User: An arginine just after the target's N terminus sits in a strand, where a binder can reach both its side chain and its backbone. The target is an AAA+ ATPase domain-containing protein from the TACK group, possibly just one domain, and the binder is a 73-residue minibinder.

Target sequence: MGRRVLIVGDVGSGKTKLTARLLEEAVDLGYADEITVIDMAPETINAEGVKIGGLLSEATDSVNLVRYWRPAEVKAPRTTAKTPEQLLEYVQFNKRVIEPLLDRFLREPTPILIINDLSIYLQAGNPRKVVLVMEKCWTFIANCYKGRRLSEDLGTGVSRVEREATEFVERLVDVVIRL

Starting binder: MTEEEIYLVVLKAVKEQGKGKIISYAKLIALASRLFYGAGLADKGLTKEESEQQIEKIVAKALKKHILSPPNS

The predicted pose of the binder on its target:
Amino acid sequence: MGRRVLIVGDVGSGKTKLTARLLEEAVDLGYADEITVIDMAPETINAEGVKIGGLLSEATDSVNLVRYWRPAEVKAPRTTAKTPEQLLEYVQFNKRVIEPLLDRFLREPTPILIINDLSIYLQAGNPRKVVLVMEKCWTFIANCYKGRRLSEDLGTGVSRVEREATEFVERLVDVVIRL
Amino acid sequence: MTEEEIYLVVLKAVKEQGKGKIISYAKLIALASRLFYGAGLADKGLTKEESEQQIEKIVAKALKKHILSPPNS
């Protein structure tokens, strides 16, 4: 059995880039047929010279060699919501479009699961669903936002929920890679 | 020092940090970078960007090797 790994860091720390390099290394080792990627990231937003979000497919072509799933649309709640009510609607929208992909993985698991931007789901999703997918694979790799640059939530408490869920996942993994 | 030897040193560091669960990516990059430049590998006509990419690849290779190995129970 491989390891359960969580990569944590602030916006711009290179979480997606490291995840891409780990995917590429796994493919180079011959594991392409044993990998699922769930890409939970919103489209890249360029805010004041800093890229926020970003699909794993934008960081590596190796997503084309593996089973790659992403929702048709993912909101970026803290950067695009104009009201607290809209922010809450956006995190619920993300949960609704992401959770079916987690459920699909539970039905059709692969030995290796790689998740880009798990924090998007953890803003409103069920952390126990993450436990279930970890139990279905030998190697689990996910990245999560943990930092200050994208923490404003218009007073909704979403950032606290995200942090607490991330820390819950940190307690369950074997390795935390801090960027 | 060869790139393979640098990889093995970095892999040992990954294993040592992994005993405590938390791995600092910055420390691994710093280690690989010191060994890479100290071995003169950048003097083979690499740009700064190319050297950084090779250093990142060495670290990613070591991390992936550790991640795919069975954890101690």
């Amino acid at each position: 059995m491989g390891r359960r790994v969580l990569i944590v860091g602030d916006v711009g720390s290179g979480k997606t880039k490291l995840t891409a390099r780990l995917l590429e290394e796994a493919v180079d080792l011959g594991y392409a047929d044993e990998i699922t990627v769930i890409d939970m990231a919103p489209e890249t937003i360029n805010a004041e010279g800093v890229k926020i979000g970003g699909l794993l497919s934008e960081a590596t072509d190796s997503v084309n060699l593996v089973r790659y799933w992403r929702p048709a649309e993912v909101k970026a709640p803290r950067t695009t919501a104009k009201t607290p009510e809209q922010l809450l609607e956006y995190v619920q929208f993300n949960k609704r479009v992401i959770e079916p992909l987690l459920d699909r993985f539970l039905r059709e698991p692969t030995p290796i699961l790689i998740i880009n931007d798990l924090s998007i789901y953890l803003q409103a999703g069920n952390p126990r669903k993450v436990v279930l997918v970890m139990e279905k694979c030998w190697t689990f790799i996910a990245n999560c936002y943990k930092g200050r640059r994208l923490s404003e939530d218009l007073g909704t408490g979403v950032s606290r929920v995200e942090r607490e869920a991330t820390e819950f996942v940190e307690r369950l993994v074997d390795v935390v890679i801090r960027l | 020092m060869t790139e393979e030897e640098i990889y093995l040193v970095v892999l040992k560091a990954v294993k040592e940090q992994g005993k405590g669960k938390i791995i600092s990516y910055a420390k691994l990059i710093a280690l690989a970078s010191r060994l890479f430049y100290g071995a003169g590998l950048a003097d083979k006509g690499l740009t700064k960007e190319e050297s950084e990419q090779q250093i990142e690849k060495i670290v990613a290779k070591a991390l992936k090797k550790h991640i795919l190995s069975p954890p101690n129970s």

How does the binder sit?

Advisor: Its short strand pairs with the target's C-terminal strand. Its third helix lies against a target helix and ends by that arginine, Arg3. All structures and binding outcomes here are predicted, not measured. Each candidate is compared with the parent, the best design so far.

User: The binder's Ile67, in the third helix, packs against target Val5, Leu22 and Ile141 and has a backbone hydrogen bond with Arg3. Does Ile67Tyr hold on more tightly?

Advisor: Seemingly not; its predicted grip loosens greatly. Tyrosine loses all those contacts and meets target Val175 instead. The ring is probably too large for that hydrophobic pocket.

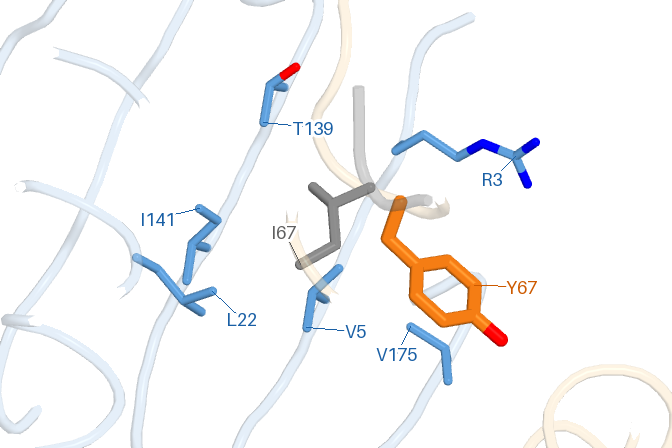
Ile67Tyr near target Val5, Leu22, Ile141 and Val175, with the old side chain gray, the new orange and target residues blue. Here and below, any dashes link polar atoms that lie close in one sampled model; some don't hold up in repeat predictions, and the text doesn't count them.

User: In the same helix, Lys61 rests against target Glu25. Is Lys61Tyr enhancing, neutral or detrimental?

Advisor: Detrimental, as modelled. Tyrosine still touches Glu25, but binder Lys64 loses target Ala26. A positive charge may suit this acidic neighbor better.

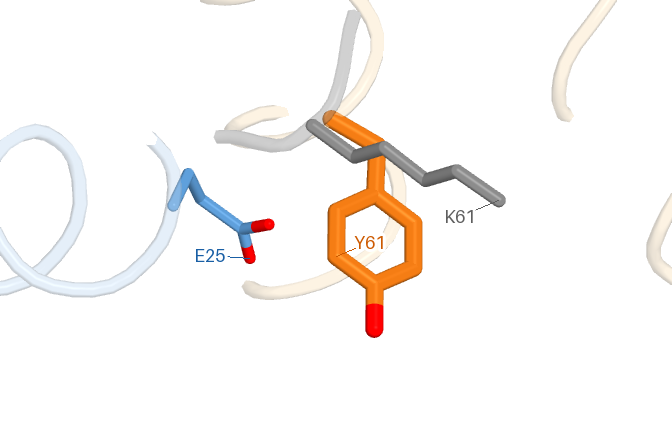
Lys61Tyr beside target Glu25.

User: The binder's loop residue Lys21 hydrogen-bonds to the backbones of target Glu170, Val173 and Val176, and packs against Val173 and Asp174. Binder Glu56, in the third helix, forms a salt bridge with target Lys17. Does Lys21Arg with Glu56Arg bind more tightly than the parent?

Advisor: No; predicted binding is far weaker. Arg21 keeps the hydrogen bonds but loses the packing, and Arg56 finds no stable partner, perhaps repelled by Lys17. Either replacement could be responsible.

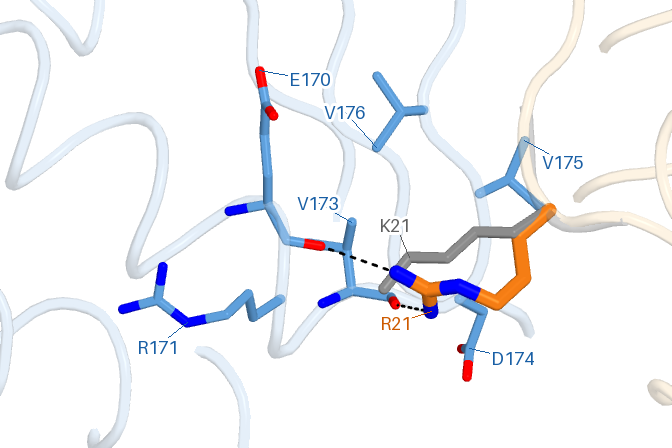
Lys21Arg near target Glu170, Val173, Asp174 and Val176.

User: If Glu56Tyr alone replaces that partner of target Lys17, do we lose affinity?

Advisor: Yes, predicted affinity falls. Tyrosine makes no lasting contact, and binder Pro70 loses its hydrogen bond to target Arg3. The ring apparently adds bulk with nothing to offset the lost salt bridge.

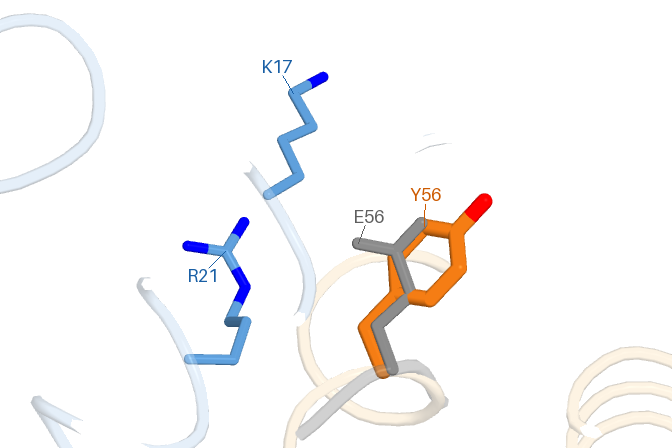
Glu56Tyr near target Lys17 and Arg21.

User: Ile23, in the binder's strand, packs on target Val175 and Ile177 and pairs with the backbones of Val176 and Arg178. Take Ile23Leu with Lys21Thr, at the lysine that reaches target Glu170 and Val173. Does that help, hurt or stay neutral?

Advisor: It hurts badly in the prediction. Leu23 keeps isoleucine's contacts, while Thr21 retains only the backbone bond to Val176. Threonine's short reach is the likelier cause, though both changed together.

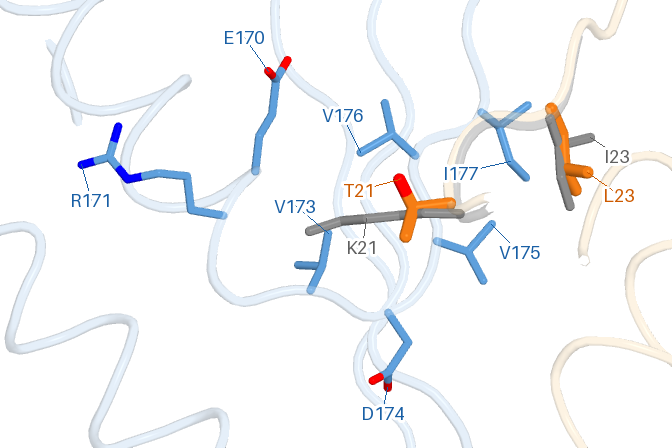
Lys21Thr and Ile23Leu along target Glu170 and Val173 to Ile177.

User: Ala60, in the third helix, sits against target Arg21. Is Ala60Gly a stronger binder?

Advisor: No, it is predicted to be weaker. Glycine only grazes target Arg21 and Leu22, and binder Ser69 loses its bond to Arg3. Removing the methyl probably costs both packing and helix stability.

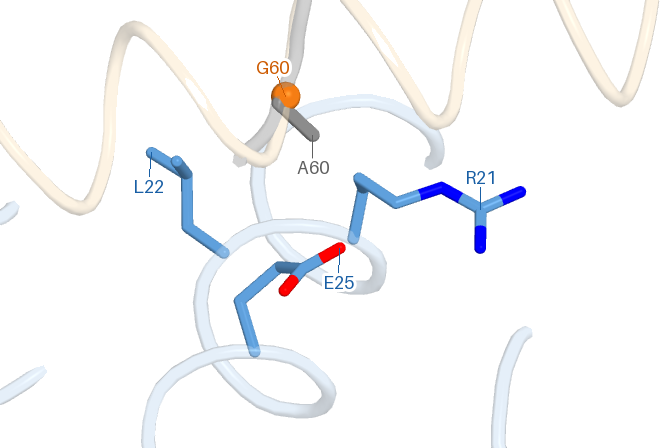
Ala60Gly facing target Arg21, Leu22 and Glu25.

User: Nearby, binder Lys57 just brushes target Glu25. Does Lys57Glu hold on more tightly?

Advisor: Seemingly not; the modelled grip loosens. Glutamate hardly reaches target Arg21, while binder Lys64 gains a salt bridge with Glu25 and loses Ala26. Another negative charge near Glu25 is probably unfavorable.

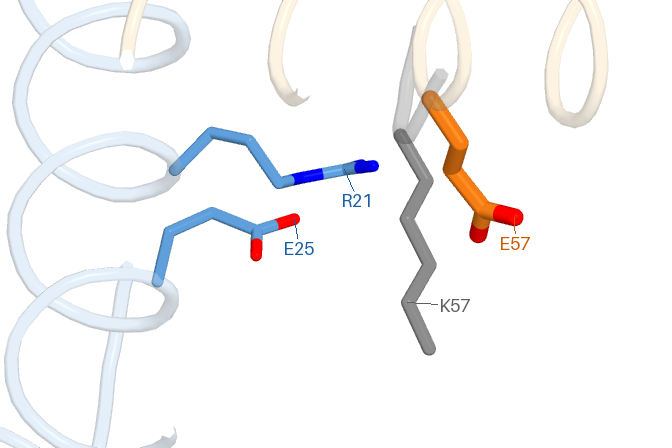
Lys57Glu near target Arg21 and Glu25.

User: How would you classify Lys21Met with Ile23Glu, replacing the binder's contacts with target Glu170 and Val173 and with Val175 and Ile177?

Advisor: Strongly detrimental, by prediction, and no reliable bound arrangement emerges. Methionine lacks lysine's hydrogen-bonding amine, and glutamate would put charge against hydrophobic side chains. Either might explain it.

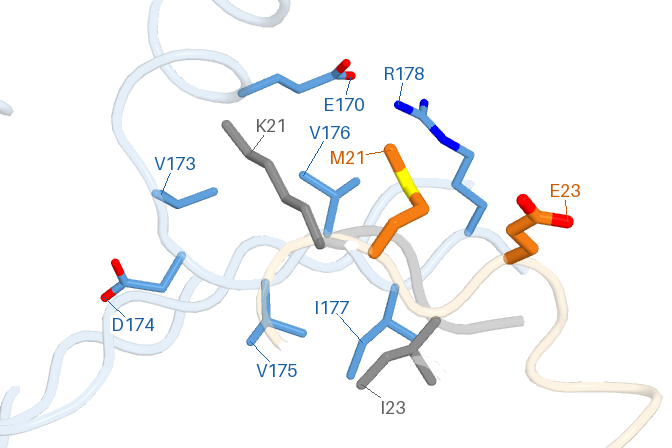
Lys21Met and Ile23Glu with target Glu170 and Val173 to Arg178.

User: Does Ile23Pro, at the residue paired with target Val176 and Arg178, bind more tightly than the parent?

Advisor: No; computed binding is far weaker, and the binder's placement is uncertain. Proline has no backbone NH to donate, so it likely breaks the strand pairing.

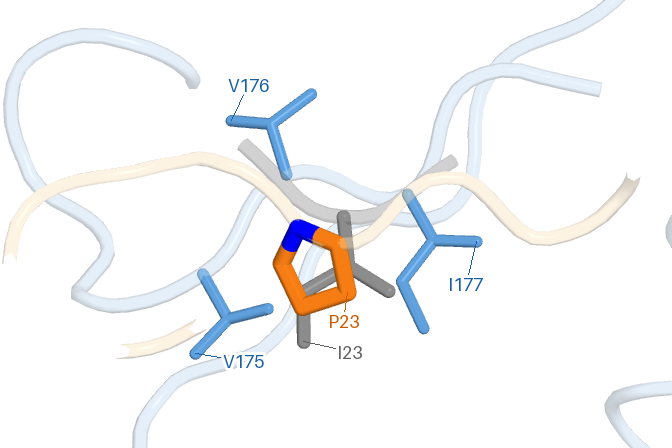
Ile23Pro with target Val175, Val176 and Ile177.

User: His66, late in the third helix, packs against target Arg3 and makes a backbone hydrogen bond to it. With His66Phe, do we lose affinity?

Advisor: No, we are predicted to gain it, and this becomes the parent. Phenylalanine keeps both contacts and adds target Val175, while binder Lys64 picks up Leu22. A larger, less polar ring plausibly covers the valine better.

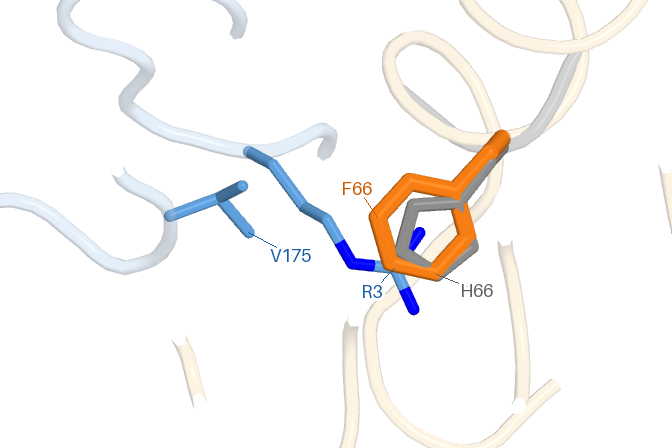
His66Phe beside target Arg3 and Val175.

User: That phenylalanine now touches target Arg3 and Val175. How does Phe66Tyr rate?

Advisor: Neutral, as predicted. Tyrosine keeps those contacts and adds a hydrogen bond to Arg3, which may only repay the cost of leaving water. The parent keeps Phe66.

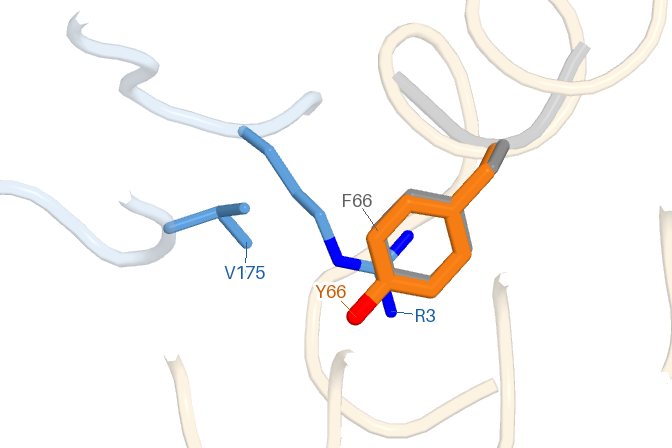
Phe66Tyr beside target Arg3 and Val175.

User: Pro71, in the binder's tail, rests on target Arg3, and Glu56 still pairs with target Lys17. Is Glu56Ala with Pro71Lys a stronger binder?

Advisor: Yes, it is predicted to be stronger, and both carry forward. Ala56 gives up the salt bridge and packs on target Arg21. Lys71 forms backbone hydrogen bonds with target Met1 and Arg3 and a salt bridge with Asp174. Binder Lys64 trades target Leu22 for Leu29. The tail's new attachments are a plausible cause, but neither replacement is tested alone.

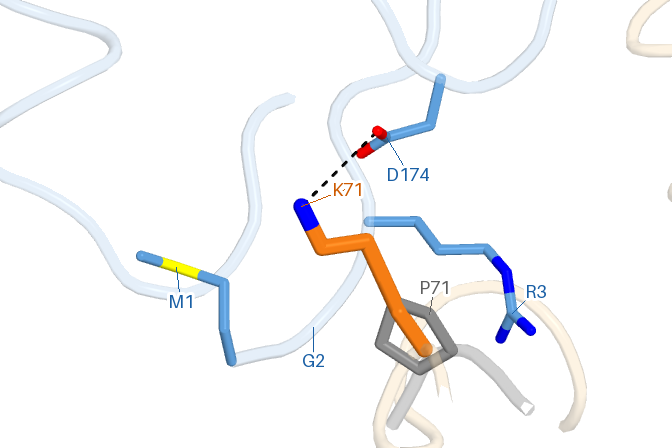
Pro71Lys near target Met1, Gly2, Arg3 and Asp174.

User: Ile23 still lies on target Val175 and Ile177. Does Ile23Leu by itself hold on more tightly?

Advisor: Seemingly not; its predicted grip stays similar, so Ile23 remains. Leucine preserves the packing and strand pairing. That points to Lys21Thr as the cause of the earlier loss, although the parent differed then.

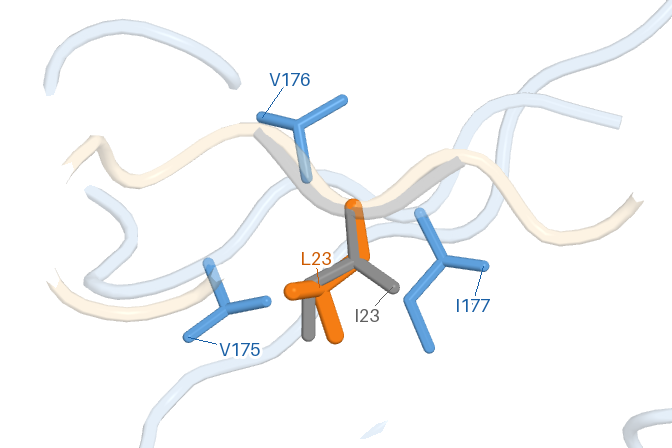
Ile23Leu against target Val175, Val176 and Ile177.

User: Leu63, in the third helix, packs against target Leu18 and Ile177. Is Leu63Phe enhancing, neutral or detrimental?

Advisor: Detrimental, in the model. Phenylalanine touches the same residues, so the contacts don't explain it. The rigid ring may simply fit less well.

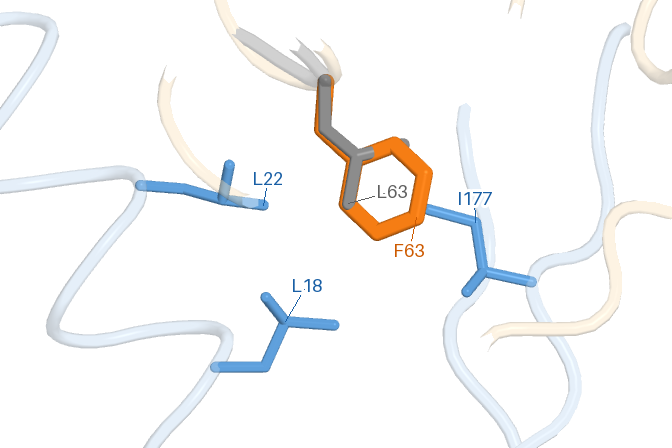
Leu63Phe near target Leu18, Leu22 and Ile177.

User: Next door, Lys64 lies across target Glu25, Ala26 and Leu29. Does Lys64Ile bind more tightly than the parent?

Advisor: Yes, predicted binding is tighter, making this the new parent. Isoleucine packs on target Leu22, Glu25 and Ala26, although binder Leu63 loses Leu18 and Ile67 loses Leu22. This largely nonpolar patch probably prefers a branched hydrocarbon to a flexible, charged chain.

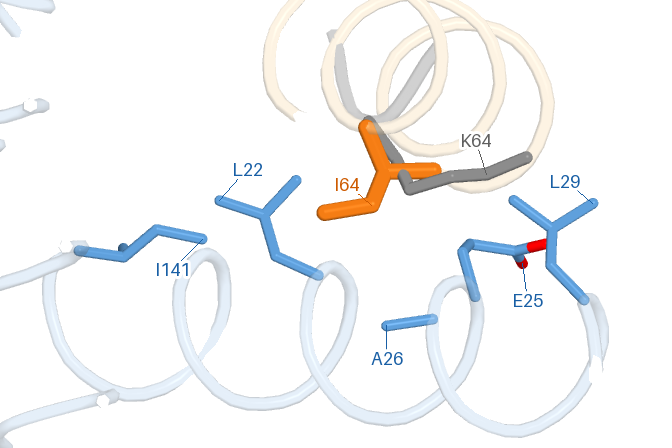
Lys64Ile among target Leu22, Glu25, Ala26 and Leu29.

User: Binder Ala56 touches target Arg21, and Lys61 touches target Glu25. If we make Ala56Glu with Lys61Arg, do we lose affinity?

Advisor: No, predicted affinity is kept, and the parent stands. Glu56 restores the salt bridge with target Lys17, and Arg61 still rests on Glu25. Unless the two effects cancel, that bridge offers little over alanine's packing.

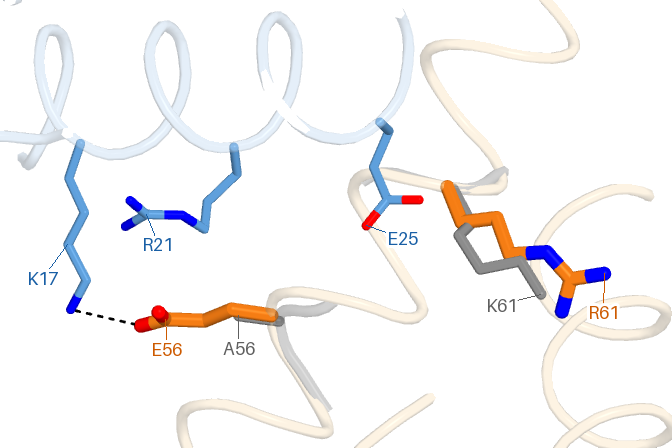
Ala56Glu and Lys61Arg near target Lys17, Arg21 and Glu25.

User: Which design comes out best overall?

Advisor: The one carrying Glu56Ala, Lys64Ile, His66Phe and Pro71Lys. It is predicted to bind far better than the starting design, with a confidently modelled interface.

Final binder: MTEEEIYLVVLKAVKEQGKGKIISYAKLIALASRLFYGAGLADKGLTKEESEQQIAKIVAKALIKFILSPKNS

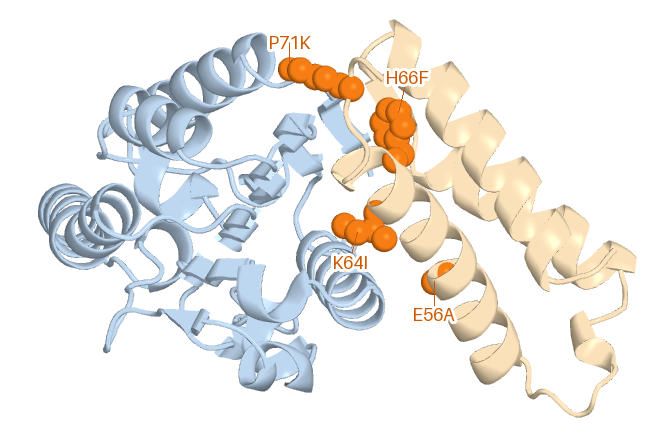
The final complex, with the target pale blue, the binder pale orange and side chains that differ from the start as orange spheres.

User: So what does this target want from a binder?

Advisor: The predictions favor intact pairing with the target's C-terminal strand, with isoleucine or leucine at binder position 23 and Lys21 reaching the backbone around target Glu170 and Val173.

Along the third helix, they favor well-fitted hydrophobic side chains: Ala60, Leu63, Ile64 against target Leu22 and Ala26, and Ile67 against target Val5 and Ile141. Position 66 suits phenylalanine or tyrosine spanning target Arg3 and Val175. Positive charges at binder positions 57 and 61 suit target Glu25, and Lys71 appears to complement target Asp174, though it was only tested in a pair. Position 56 accepts alanine or glutamate.

They disfavor proline at 23, glycine at 60, glutamate at 57 and aromatic rings at 56, 61, 63 or 67. Replacing Lys21 or putting charge at 23 also looks risky, though that evidence comes from paired replacements.